The binder covers a patch of strands and loops where phenylalanines and methionines lie between a tyrosine-bearing loop and a run of acidic side chains, with the target's C-terminal tail at one edge. This surface belongs to the FKBP-type PPIase domain of trigger factor from Prochlorococcus marinus. Nothing here is measured: every structure and every effect on binding is a computed prediction.

Target sequence: GDIAVVSFSGTYDDDGSAIEGGSSESMDVDLEDGQMIPGFVEGIIGMSLGSEKTVDCHFPDDYSKEDARGRKASFVINLKELKTRELP

Starting design, a 74-residue helical minibinder: MSVEERIEELIREAFRQGFRTDAYMLERILEDLRSGRISRRDLRRELEREAGAVGALSRHPFHPLERFIEELAQ

Folding the sequences together gives this model.
């Protein structure tokens, strides 16, 4: 599986407010991960290196953090690096 | 069970459950421990750094990195 190194920042669609903890200057993301919020990994697939994309995501209705529960979000994602993970 | 053996177990569980990013981060931490790049006393700090990156984007509040941090605190 591939690993994407991304930076991102997220806002809620309904009021434009910043998502608490919803930004990072660098995060390694496994592109076959099955447990991230819907839309995030899917939006990275197909991005060009060095490109920026606004990705639509959705926090599930049963999300643990009440402030985010059921809300739609937009993440501005920059794809910084694409590398191959070594399987265990 | 050693801490390294416990981490190996958590990696397998994380993969099985689809937490592949957590598993990747645990694999990197395990390699750093085995090579001596970090020591056992640094383990919690390294886990907290990685867990912070994942926690906002995980569907589950007690994803594998966070659960292990809690385990070490006990």

At the start, the binder's second helix faces the charged part of the site, with R20 paired to target D30 and E32, E27 to target R85, and R28 to target D28. L57, at the end of helix 3, sits among target F8, M27, F40 and F75, and the following loop runs past target Q35 and Y63. Each mutant is built on the current lead and compared with it. Residues belong to the binder unless marked as the target's.

I11→R, in helix 1, is predicted to be neutral. The isoleucine has no steady contact with the target, while the longer arginine reaches target P88 at the tip of the tail. That peripheral touch seems to add little, and the starting design stays.

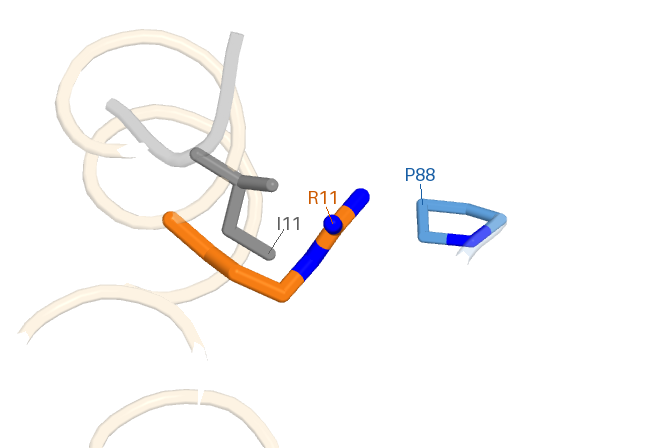
I11→R near target P88, with the old side chain in gray, the new one in orange and the target in blue. Here and below, any dashes link polar atoms that lie close in one sampled model; the discussion ignores those that don't recur across predictions.

With R59→L, in the loop after helix 3, the modelled interaction gets weaker. Leucine keeps the backbone hydrogen bond and packing with target Q35 and also rests against target M36, I37 and P60. However, Q17 and G18 lose their hydrogen bonds to target Q35 and G34, which may outweigh the added hydrophobic contact.

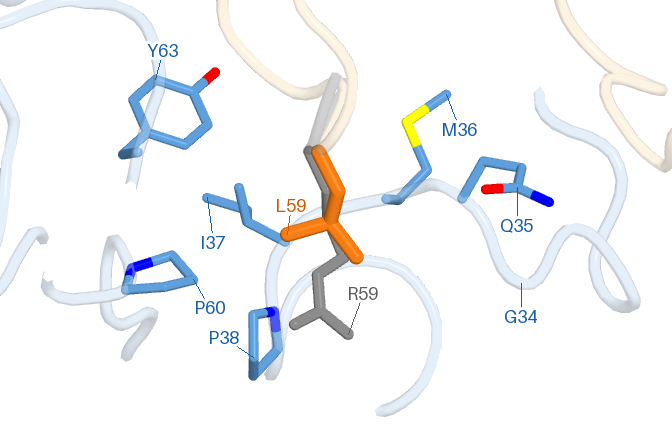
R59→L beside target Q35, M36, I37 and P60.

Combining E9→A, I11→R, Q17→R and R59→L gives a mutant that ranks higher and becomes the current lead. L59 makes the same hydrophobic contacts as before. In helix 1, A9 and R11 have no steady partner, and R17 only grazes target Q35, giving up the glutamine's hydrogen bond. Since R59→L alone ranks lower, its value apparently depends on the accompanying replacements, though the contacts do not show how.

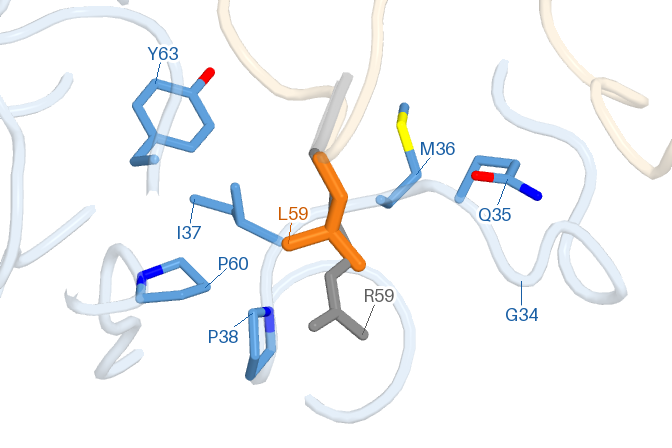
R59→L in the combined mutant, with target Q35 to P38, P60 and Y63.

Predicted affinity decreases with R20→Y, T21→R, E27→G and H60→I. Y20 forfeits the salt bridges to target D30 and E32, and G27 the one to target R85. R21 trades threonine's hydrogen bonds for a salt bridge to target D33 and contact with target V29 and M36, while position 60 remains marginal. Lost charge pairing and a helix-weakening glycine are plausible causes, but neither is isolated.

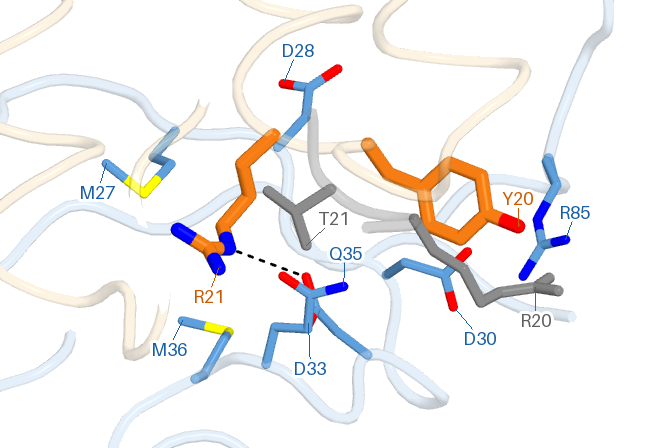
T21→R and R20→Y near target D30, D33, M36 and R85.

The pair R20→L and L57→F ranks far lower. L20 still lies against the acidic target residues but cannot form salt bridges. F57 remains in the hydrophobic pocket, yet loses target M27 and M36, and neighbouring S58 loses its hydrogen bond to target Y63. The ring may fit poorly, the missing charge may be costly, or both.

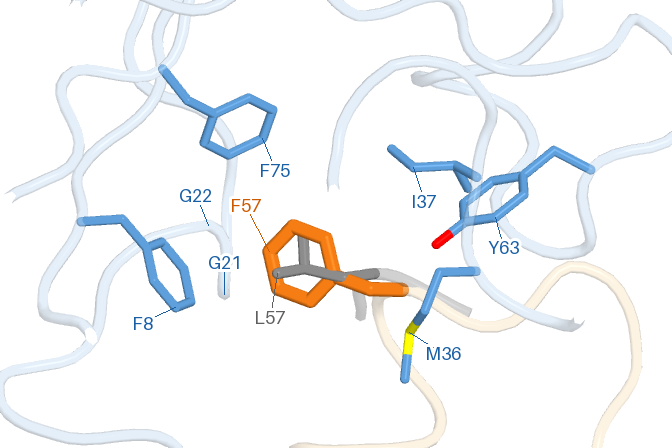
L57→F among target F8, M36, I37 and F75.

R28→F, in helix 2, is predicted to be deleterious. Arginine forms a salt bridge with target D28, despite the like charge of target K83 nearby, whereas phenylalanine hardly reaches either. The likely cost is leaving that carboxylate without this polar partner.

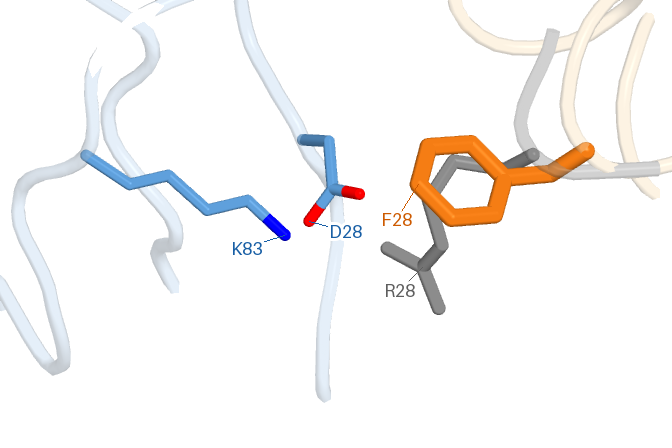
R28→F opposite target D28 and K83.

When R20→W is paired with L57→T, the modelled interaction gets much weaker. The binder can no longer be placed reliably, so there are no new contacts to interpret. The mutant removes both the charge facing target D30 and E32 and the leucine in the pocket, where a short, polar threonine is probably a poor substitute.

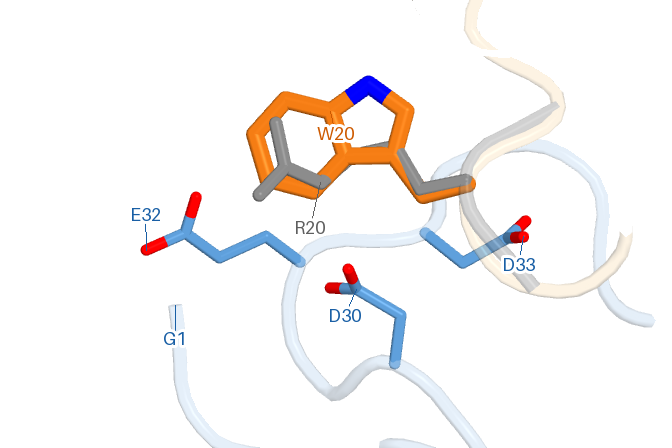
R20→W laid onto the earlier design's pose, near target D30, E32 and D33.

A53→L with L57→A, both in helix 3, ranks lower. A57 retains the backbone hydrogen bond to target I37, but of the pocket's side chains it touches only target F40. L53 finds target S24, where alanine had only faint contacts with target G21 and M27, and A56 loses its bond to target Y63. Extra bulk at the rim apparently cannot make up for an underfilled pocket.

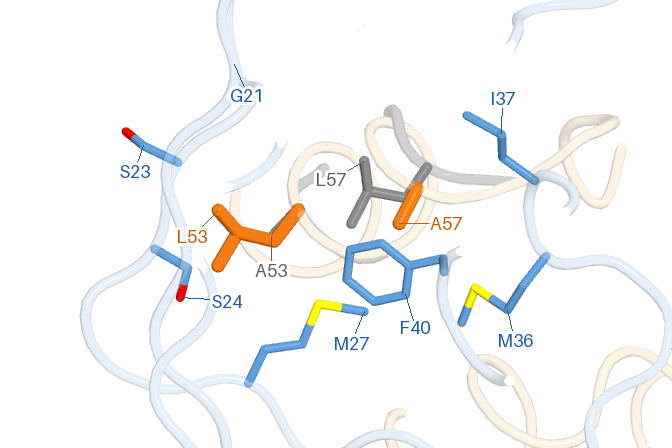
L57→A and A53→L with target S24, M27, I37 and F40.

Predicted affinity decreases sharply for Y24→R, A53→P, L57→S and S58→P, and no dependable binding mode emerges. In the current lead, Y24 lies across target I3, D28, K83 and R85, L57 fills the pocket, and S58 bonds to target Y63. Losing those large side chains could be enough, and the prolines may also distort helix 3 and its exit.

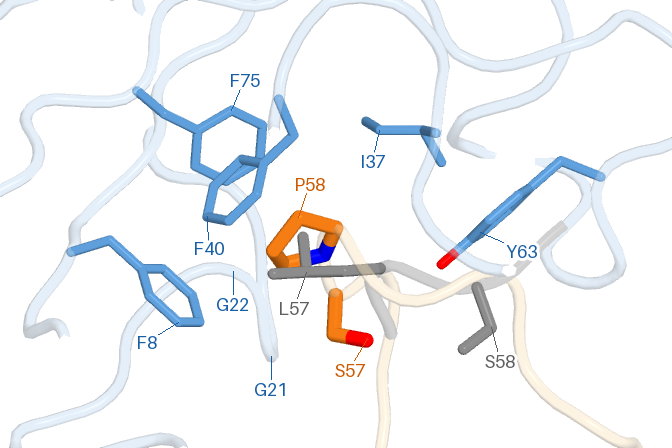
L57→S and S58→P near target F8, I37, F40 and Y63.

V54→W plus L59→Y is predicted to be strongly deleterious. W54 extends valine's contact with target M27 to target V29, D33 and M36. Y59 gains a hydrogen bond to target D62 but leaves target M36 and I37. These contacts do not readily explain so large a drop, although the aromatic rings may be too bulky for the positions flanking L57.

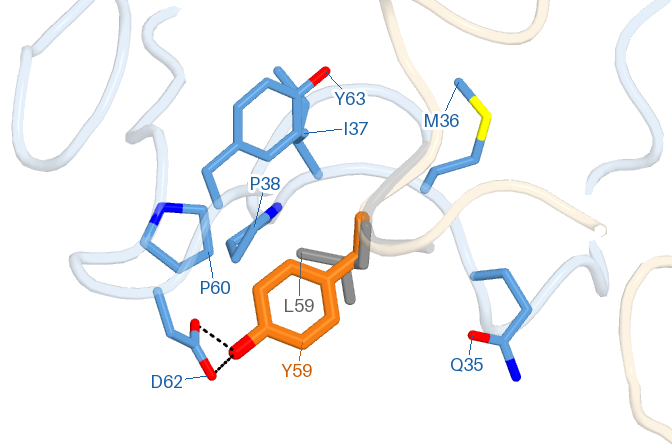
L59→Y beside target M36, I37, P60 and D62.

A56→F leaves predicted affinity about the same and is not kept. Alanine touches target G21, and the ring adds target I19, G22, F59 and K65. The backbone bond from position 56 to target Y63 survives, while that from S58 goes. There seems to be room here, but filling it brings no net gain.

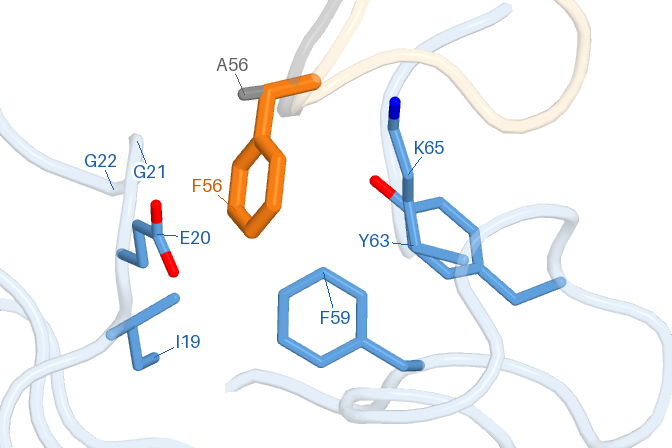
A56→F among target I19, G21, F59, Y63 and K65.

With T21→L and E46→V, the modelled interaction gets stronger, and both are carried forward. T21 in helix 2 hydrogen-bonds to target D33 and the backbone of target D30. Leucine instead nestles against target M27, V29 and M36, extending the hydrophobic contact beside the L57 pocket. Y24 and R28 gain hydrogen bonds, while R20 lets go of target E32. Position 46 has no steady target contact either way, so L21 is the likelier contributor, though it is not tested alone.

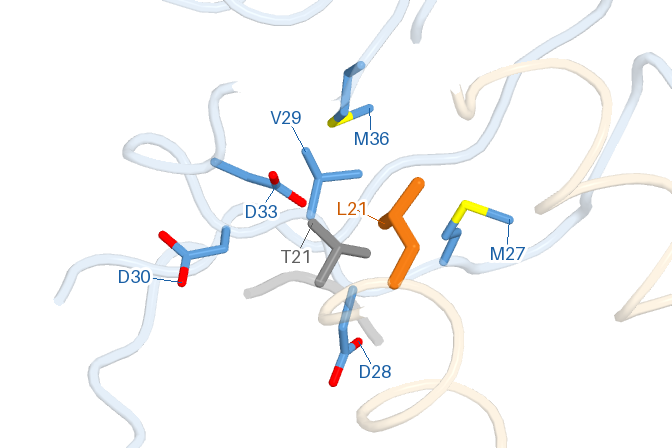
T21→L near target M27, V29, D30, D33 and M36.

L57→P together with S58→I ranks far lower, leaving the binder's placement uncertain. Proline lacks both leucine's reach into the pocket and a backbone NH, so it could disrupt the packing as well as the main-chain pairing with target I37. The effect of I58 cannot be separated out.

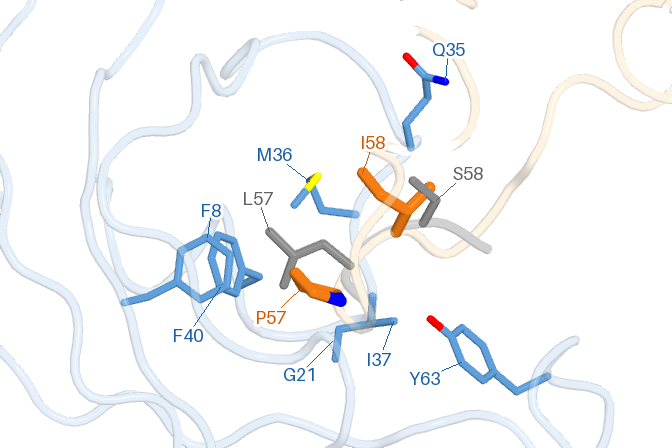
L57→P and S58→I with target F8, I37, F40 and Y63.

S58→P by itself is predicted to be strongly deleterious, again with no trustworthy arrangement of the complex. Serine's contact is a backbone hydrogen bond to target Y63, which suggests that main-chain geometry matters here. Proline's ring may prevent the turn that presents L57 and L59 to the target.

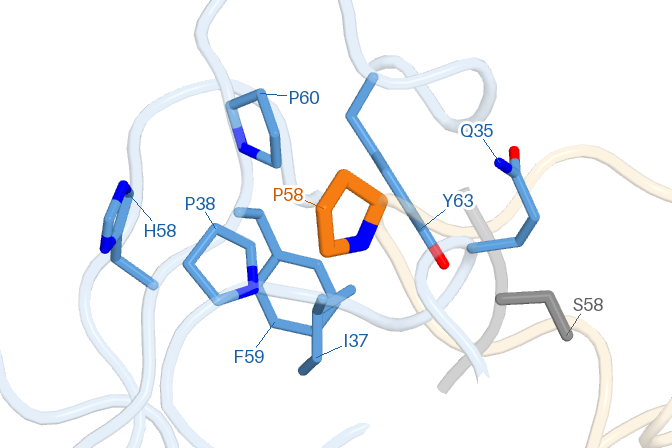
S58→P laid onto the earlier design's pose, near target I37, P60 and Y63.

Predicted affinity increases with E27→R and E31→R, making this helix 2 mutant the current lead. Position 27 swaps its salt bridge to target R85 for one to target E86, and position 31 has no steady partner before or after. A more positive helix may suit this largely acidic surface, even though R20 now sits near the like charge of target R85. Neither replacement can be credited alone.

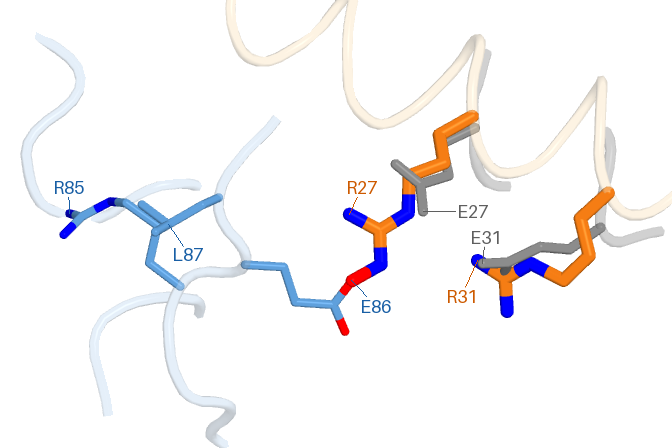
E27→R and E31→R near target R85, E86 and L87.

R28→N is predicted to be beneficial and joins the current lead. Arginine's salt bridge to target D28 and hydrogen bond to target S26 give way to a hydrogen bond from asparagine to target D28. Unlike the earlier phenylalanine, asparagine still offers the carboxylate a polar partner. It may also ease charge crowding now that R27 and R31 are its neighbours.

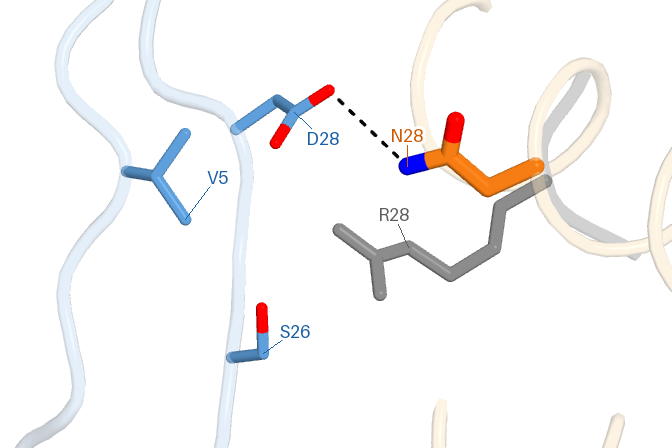
R28→N opposite target V5, S26 and D28.

The modelled interaction gets much weaker with R11→L, L21→Y, G52→L and L59→T, and the binder has no well-defined position. In the current lead, R11 hydrogen-bonds to the backbone of target P88, G52 skims target G21 and K65, and L21 and L59 both touch target M36. Crowding at 21 or 52, or lost contacts at 11 or 59, could each contribute.

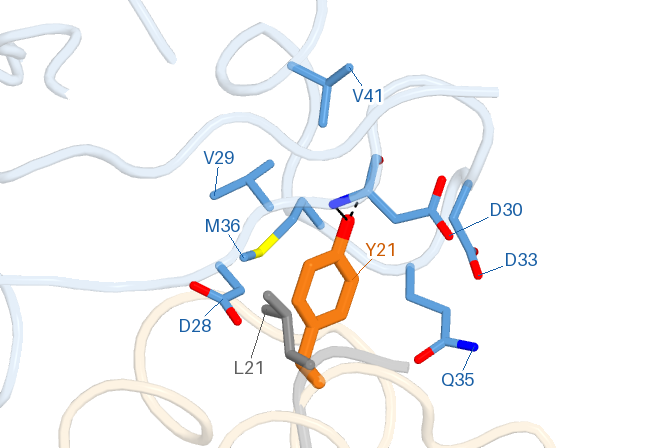
L21→Y among target V29, D30, D33 and M36.

R49→G with L65→F ranks far lower. Neither position has a steady target contact before or after, so the interface offers no explanation. Glycine in helix 3 and a larger side chain in helix 4 might disturb the binder's own fold.

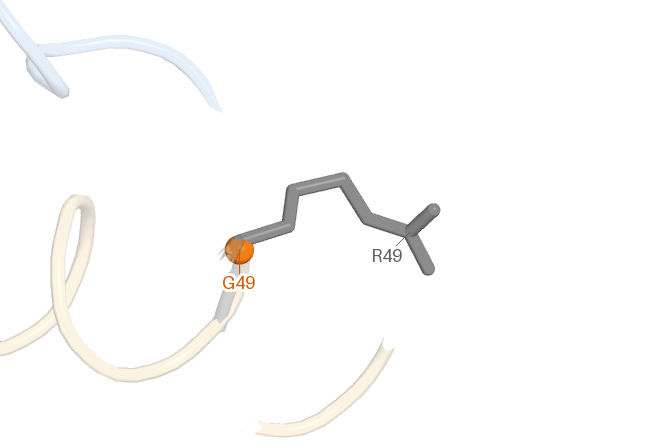
R49→G, with no target residue close enough to be drawn.

The best design overall is the one produced by R28→N. It ranks far higher than the start, has a confidently predicted interface, and carries E9→A, I11→R, Q17→R, T21→L, E27→R, R28→N, E31→R, E46→V and R59→L.

Final sequence: MSVEERIEALRREAFRRGFRLDAYMLRNILRDLRSGRISRRDLRRVLEREAGAVGALSLHPFHPLERFIEELAQ

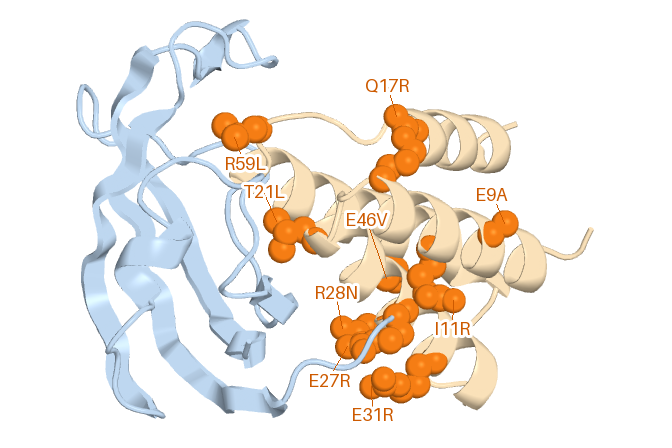
The whole final complex, with the target in pale blue, the binder in pale orange and side chains that differ from the start as orange spheres.

For this target, the predictions favor a hydrophobic centre built from medium-sized aliphatic side chains. L57 occupies the pocket of target F8, M27, M36, F40 and F75. L21 covers target M27, V29 and M36, and L59 covers target M36, I37 and P60, although L59 is favored only in combination with the helix 1 replacements. The backbone around them also takes part, with positions 55, 56 and 58 bonding to target Y63, 57 to target I37, and 59 to target Q35.

Along helix 2, the predictions favor positive or neutral polar partners for the target's acids. In the final model R20 pairs with target D30, R27 has moved to target D28, and N28 hydrogen-bonds to that same residue. Y24 lies against target I3 and D28 and joins R11, F15, A23 and R27 around target P88.

The clearest things to avoid are proline at 58 and phenylalanine at 28, each predicted to be deleterious alone. Every mutant that replaces L57 or R20 also ranks lower, as do those with aromatics at 21, 54 or 59 or a new glycine in a helix, though all of these include other replacements. Added contact alone, as with phenylalanine at 56, is not enough to raise predicted affinity.